A binder for this site on a possible ArsR-family transcriptional regulator from Bacillus had to cover exposed hydrophobic side chains on helices while satisfying the acids and backbone groups between them. The binder was a nanobody, and both chains are numbered sequentially rather than by an antibody scheme. All structures and outcomes here were computed, and none was checked by experiment.

Target: MNISKVDLLLRSDLRVHILSYLLDGKAYPASELAHVAKIKPKTATYHLSKMQEEGILSIEKHGKHSYYRIFNSEISKILESFLVASPQEKIKPLLQSYLKN

Starting nanobody: QVQLVESGGGLVQAGGSLKVSCAASGRSLSDYNMAWFRQAPGKEREFVSGIGMYGATVYADSVKGRFTISRDNTKNTVSLQMDSLKPEDTAVYYCAAIEHGVYRMRDPRYFDYWGQGTQVTVSS

Here is the predicted structure of the unmutated complex.
């Protein structure tokens, strides 16, 4: 994965929240990720689909429902390195308060 | 769920070294982002170091180059090697865990699980 792509990817606050939640290595449905990021399901599905097309996420079918996971542990390691280094500088107090609730 | 117990604190002279450890039970530490915080008497609890599930590390500026955080998921422990200790490092050191907020590791308010603390005293 290209490092410059990761920096651009992580400039989106909602993508930061989704990707941070996915770092545990588990697969989640769009509805749960939307709830975590405090966004509408349609918005979550859009970003999840884009990140899947970009090779960041993989998709798993559980019946009719699509679940998303970070593609592999190498991508997870790269994302973690960037999230640890810069997320607090990018995350605004309002968003932080939103997650507490 | 997860129980955290710190150990390894003690009295050490300035310039010395000490290793504190955090043992977990109840759940595997592989599911957590881990951090060390410290609190001196009359002061607020402050961030020392953090380590993500995949090993990415972060350090407070005051300890960079002197402290090294590590995790051993097979032993279910997180450790903090403290070298070149100074009297201002004197504090109770706390181990803490959070599941999902790797970008929140510097803020103690987001941590769900805490150990009881271990005292580190650095004499001049």

At the outset, CDR2 wrapped backbone hydrogen bonds around target Glu80, while CDR3 reached from target His17 to Val84. Below, swapped residues are always the binder's, and the partners they touch are the target's.

The first step paired V102W with Y110G in CDR3. Val102 lay against Leu23 and Leu83, while Tyr110 had no lasting contact. The variant ranked far lower, with no reliable pose. An indole may have been too large between the leucines, or glycine may have loosened the loop.

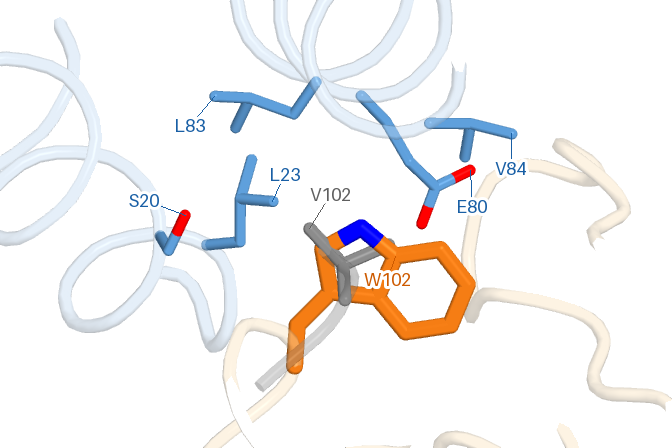
V102W near target Leu23 and Leu83, with the old side chain gray, the new one orange and target residues blue. Each close-up shows one of several predicted models, with close polar atoms joined by dashes; the text goes by what most predictions agree on, which may be fewer bonds.

Next came M53K, A56Q and R109S. Met53 touched Asp24, Ala56 touched Glu80 and Val84, and both backbones bonded to Glu80; Arg109 had no regular partner. The set was predicted to impair binding severely and could not be placed with confidence. Glutamine possibly crowded the space that alanine had filled.

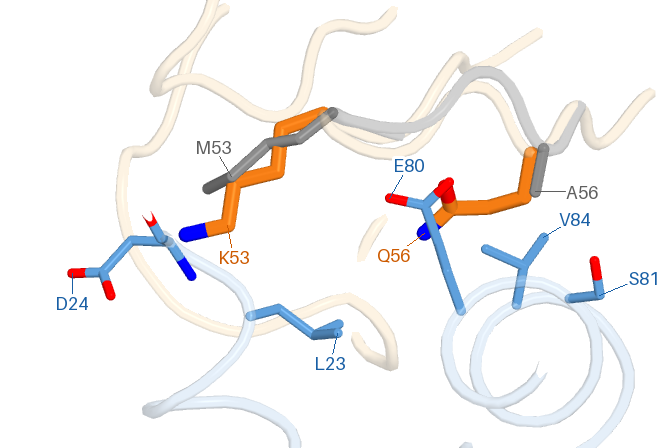
A56Q and M53K laid onto the earlier pose, near target Asp24, Glu80 and Val84.

Y54F accompanied I98L, a CDR3 swap away from the contacts. Tyr54 of CDR2 rested on Leu23, Ser76, Lys77 and Glu80 and hydrogen-bonded to the Leu23 backbone. This pair ranked lower. Phenylalanine kept the packing but lacked the hydroxyl for that bond, a possible cost that could not be separated from I98L.

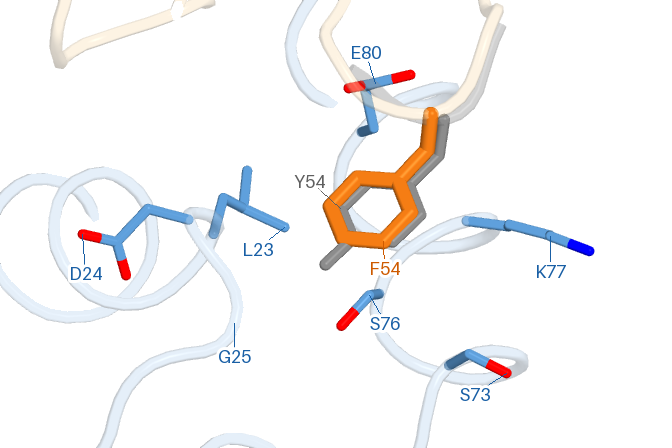
Y54F among target Leu23, Ser76, Lys77 and Glu80.

Y54F returned with A56V, at the alanine over Val84, and R106I, at a CDR3 arginine bonded to the Val84 backbone. The result was a much poorer predicted binder with no settled pose. Isoleucine could not supply arginine's side-chain hydrogen bond, and valine may have been too wide.

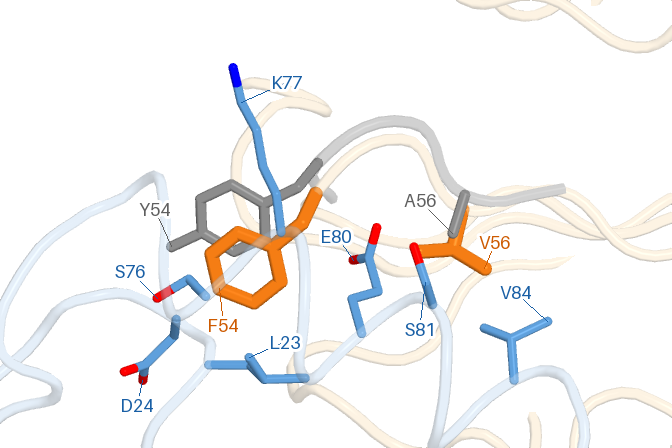
Y54F and A56V laid onto the earlier pose, near target Leu23, Glu80 and Val84.

N33K alone replaced a CDR1 asparagine that grazed Glu80. It came out behind in the prediction. Lysine formed no lasting contact despite the nearby acid, and the pose shifted, pulling binder His100 off Tyr21 and binder Val102 off Leu23. The long chain apparently fitted poorly there.

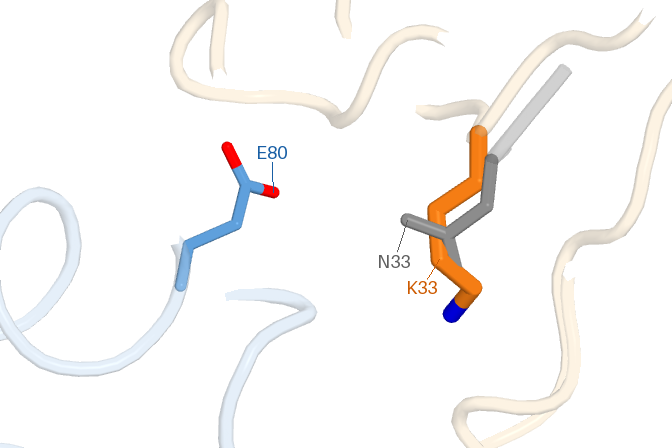
N33K beside target Glu80.

The following step combined N33H at that position with H100K in CDR3, where His100 touched Tyr21 and Asp24 and bonded to the Tyr21 backbone. The pair was predicted to improve binding and became the current lead. Lys100 kept the Tyr21 contacts, formed a salt bridge with Asp24 and bonded to Tyr28, whereas His33 only brushed Leu23 and Glu80. Charge pairing was the likelier explanation, though neither swap was tried alone.

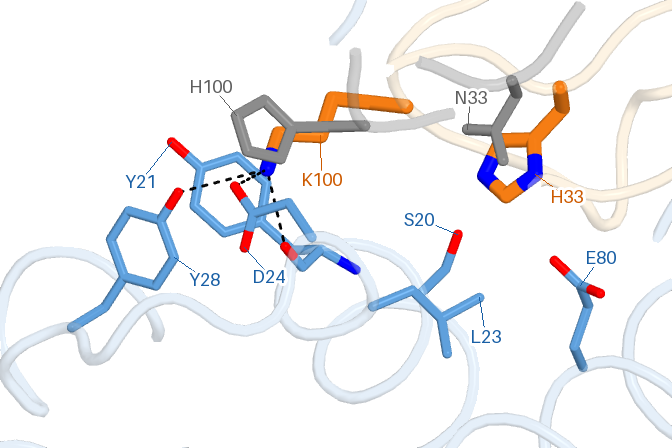
H100K and N33H with target Tyr21, Asp24, Tyr28 and Glu80.

On this lead, Y54L removed the ring spanning Leu23, Ser76, Lys77 and Glu80. It was expected to hurt. Leucine lost the Leu23 hydrogen bond and the Lys77 contact, and a shift in pose broke CDR3's bonds to Ser20 and Tyr21. In this background, tyrosine seemed to steady the whole binder.

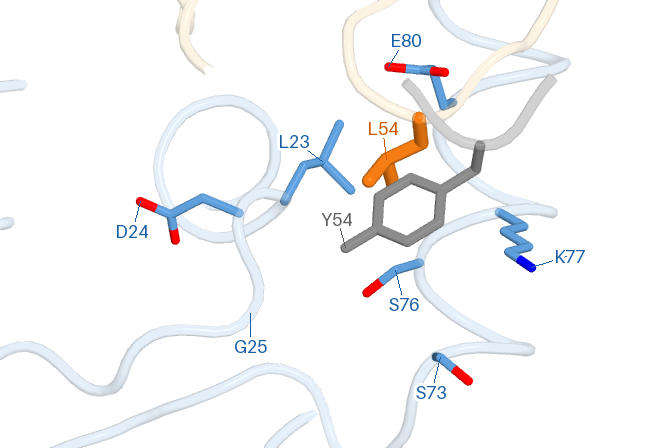
Y54L near target Leu23, Ser76, Lys77 and Glu80.

Y54L was then joined by M53R, at a methionine whose backbone held Glu80. The design ranked far lower than the lead. Arg53 reached the Leu23 backbone, but the pose moved and CDR3 lost bonds to Ser20 and Tyr21 along with packing between binder Val102 and Leu23. Arginine appeared to deepen the loss seen with leucine alone.

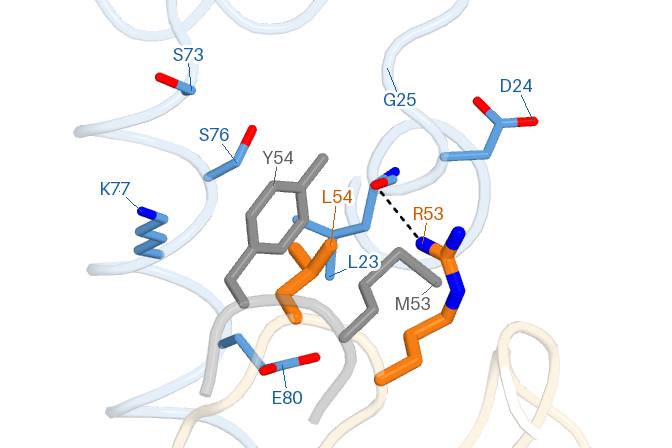
Y54L and M53R near target Leu23, Asp24 and Glu80.

Another step put Y54L with L29I in CDR1 and R109D in CDR3, two positions without persistent contacts. It was a poorer predicted binder. Leu54 packed against only Ser76 and Glu80, and CDR3 again slipped from Ser20 and Tyr21, suggesting the same underlying problem.

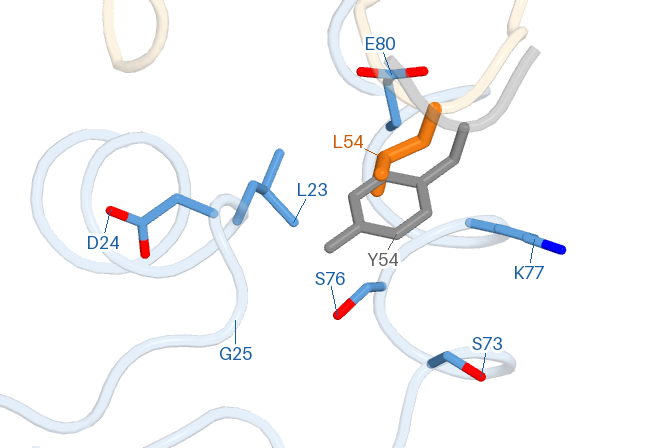
Y54L with target Ser76, Lys77 and Glu80.

L29I and R109D were next combined with Y103E. Tyr103 of CDR3 lay on Val16, His17 and Ser20 and bonded to His17. This design came out ahead in the prediction, and all three swaps entered the current lead. Glu103 still touched Val16 and hydrogen-bonded to both His17 and Ser20, so a carboxylate plausibly suited these polar neighbours. The other two positions remained out of contact.

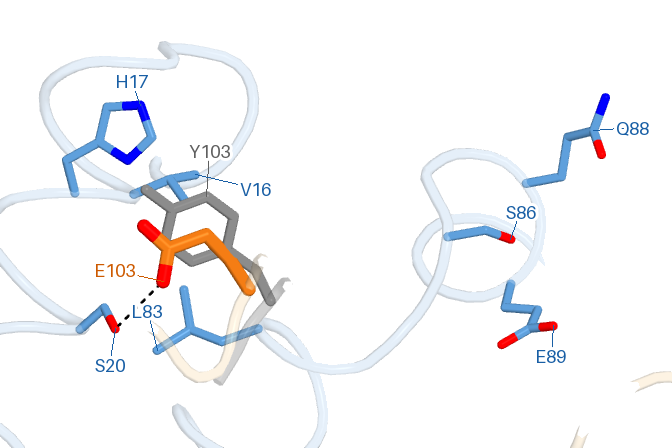
Y103E against target Val16, His17 and Ser20.

G52P, K100R and E103R changed a CDR2 glycine grazing Glu80, the lysine paired with Asp24 and the glutamate holding His17 and Ser20. They were predicted to impair binding greatly, and no dependable pose emerged. Proline may have distorted CDR2, while arginine at 103 removed a hydrogen-bond acceptor.

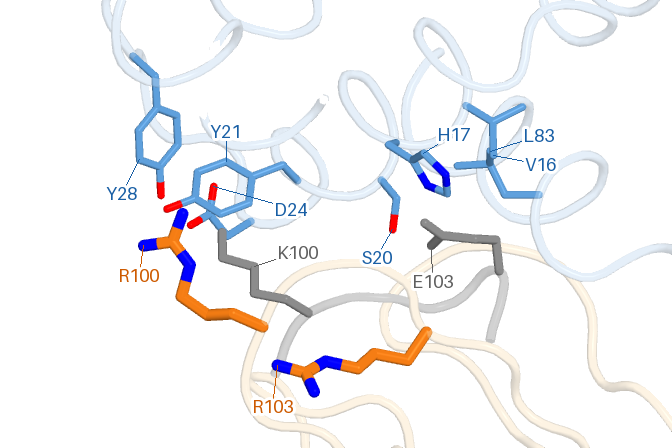
E103R and K100R laid onto the earlier pose, near target His17, Ser20 and Asp24.

G52H and G55R put bulk on two glycines beside Glu80, the second bonded to it through the backbone, while R106G removed the side chain holding Val84. The variant ranked far lower and its placement was uncertain. The tight CDR2 turn may have needed its glycines.

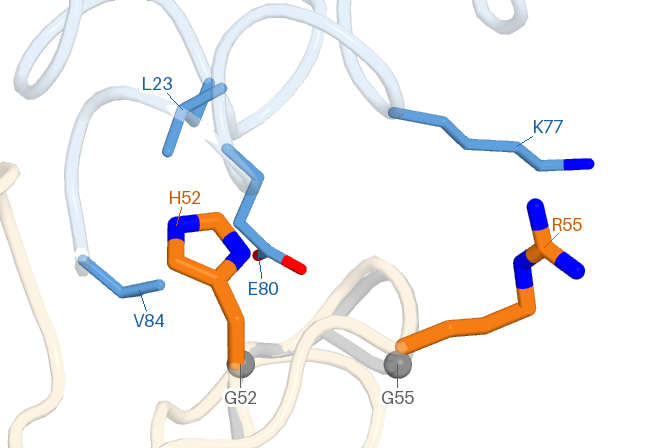
G52H and G55R laid onto the earlier pose, near target Lys77 and Glu80.

G52N, Y54Q and E103Q introduced amides at the glycine near Glu80, the tyrosine on Leu23 and the glutamate at His17. The trio was expected to hurt badly and yielded no trustworthy pose. Crowding, weaker packing or lost charge could each have contributed.

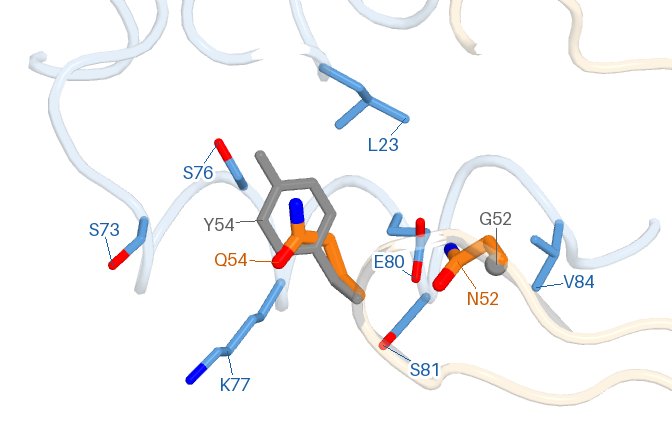
Y54Q and G52N laid onto the earlier pose, near target Leu23, Lys77 and Glu80.

H33Y, at the histidine brushing Leu23 and Glu80, was tried with M53R and Y54L, whose old residues both held Glu80 by their backbones. The design came out behind in the prediction. Tyr33 remained peripheral, Arg53 touched Asp24 without a salt bridge, and Leu54 lost Leu23. These contacts did not single out a cause.

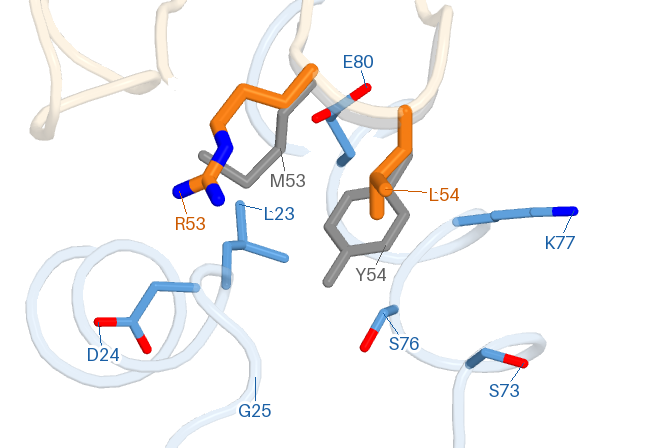
Y54L and M53R beside target Asp24, Lys77 and Glu80.

G52D, Y54H and K100W altered the glycine beside Glu80, the tyrosine on Leu23 and the lysine at Asp24. This was a far poorer predicted binder, without a credible pose. Aspartate would have set one acid beside another, and tryptophan could not form the salt bridge.

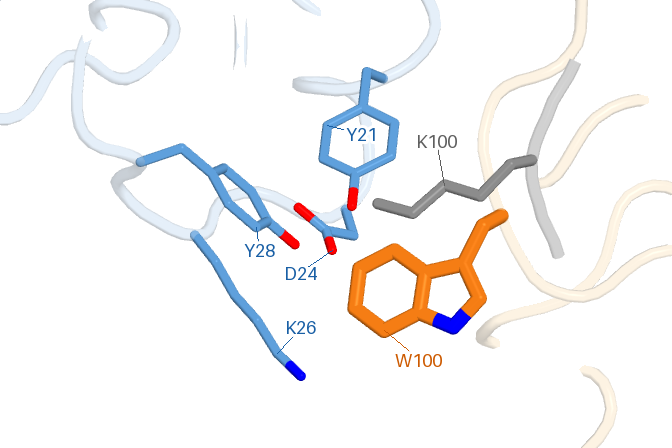
K100W laid onto the earlier pose, near target Tyr21, Asp24 and Tyr28.

Y54L was then made alone on the current lead, again giving up tyrosine's contacts with Leu23. It was predicted to improve binding and was carried forward. Leucine packed on Ser76, Lys77 and Glu80, binder Met53 and Met105 gained contacts with Asp24 and Val84, and CDR3 stayed put. This design differed from the earlier L29I, Y54L, R109D variant only by Y103E, so the glutamate probably anchored CDR3 well enough for leucine to pay off.

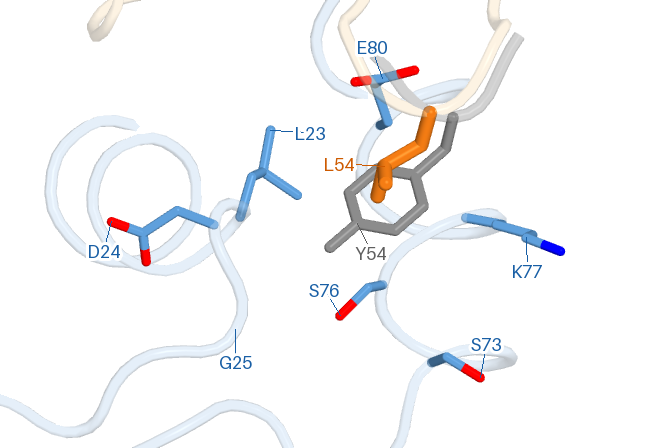
Y54L alongside target Ser76, Lys77 and Glu80.

M53H, A56D and T57L changed the CDR2 residues touching, respectively, Asp24, the Glu80 to Val84 patch and the edge of Val84. The variant ranked far lower, with no reliable placement. Aspartate pressed between an acid and a valine was a plausible cause.

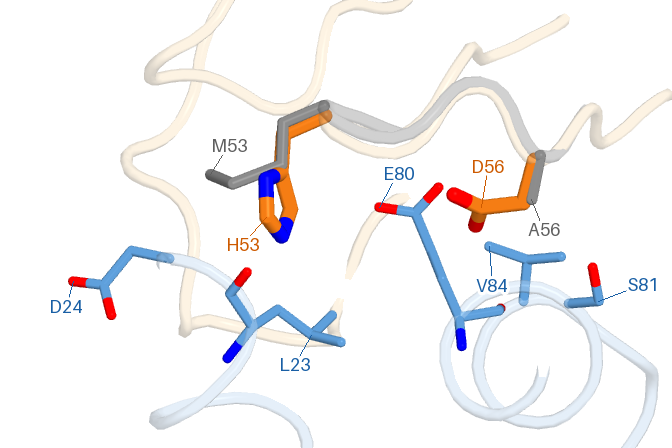
A56D and M53H laid onto the earlier pose, near target Asp24, Glu80 and Val84.

T57S, at the threonine skimming Val84, came with R104T and R106H, at CDR3 arginines bonded to His17 and the Val84 backbone. Together they were predicted to impair binding sharply. His106 kept its bond and touched Ser86, but Thr104 lost His17, and binder Val102 and Ala56 lost contacts too. Threonine was probably too short, though it was not tested separately.

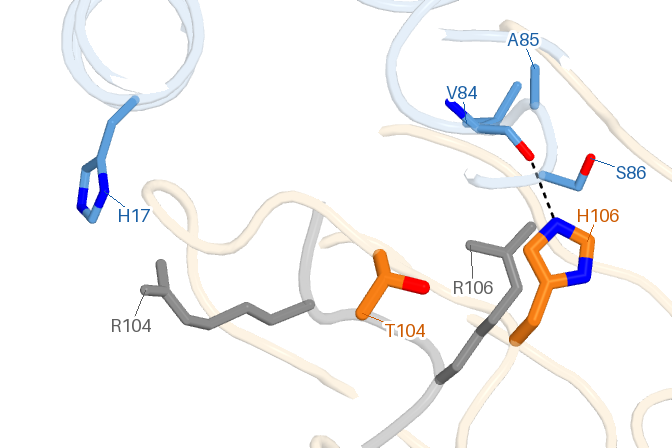
R106H and R104T near target His17, Val84 and Ser86.

The best design carried L29I, N33H, Y54L, H100K, Y103E and R109D. It ranked far higher than the start and had a confidently predicted interface.

Final nanobody: QVQLVESGGGLVQAGGSLKVSCAASGRSISDYHMAWFRQAPGKEREFVSGIGMLGATVYADSVKGRFTISRDNTKNTVSLQMDSLKPEDTAVYYCAAIEKGVERMRDPDYFDYWGQGTQVTVSS

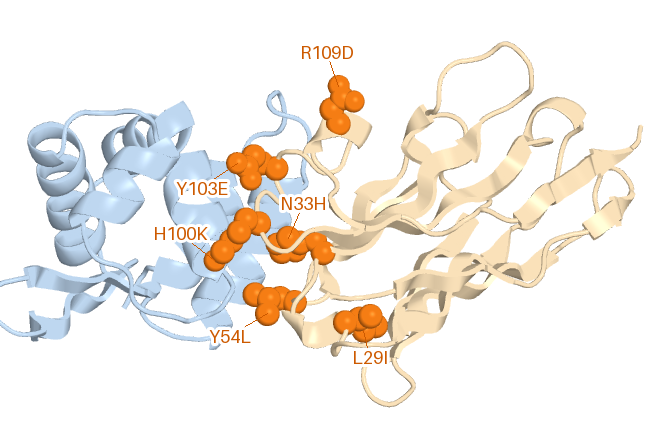
The final complex, with the target pale blue, the binder pale orange and side chains that differ from the start as orange spheres.

The predictions favored a compact CDR2 whose backbone at 53 to 56 cradled target Glu80, with glycines at 52 and 55 and alanine at 56. In CDR3 they favored lysine at 100 for target Asp24 and Tyr28, glutamate at 103 for target His17 and Ser20, and arginines at 104 and 106 for target His17 and the Val84 backbone. Modest hydrophobic side chains at 58, 102 and 105 covered target Leu23, Leu83 and Val84. At 54, leucine was preferred to tyrosine only in the lead carrying Glu103. They disfavored lysine at 33 and, on the weaker evidence of combined swaps, arginine at 53, bulk or acid at 52 and 56, a large ring at 102 and loss of the CDR3 hydrogen bonds.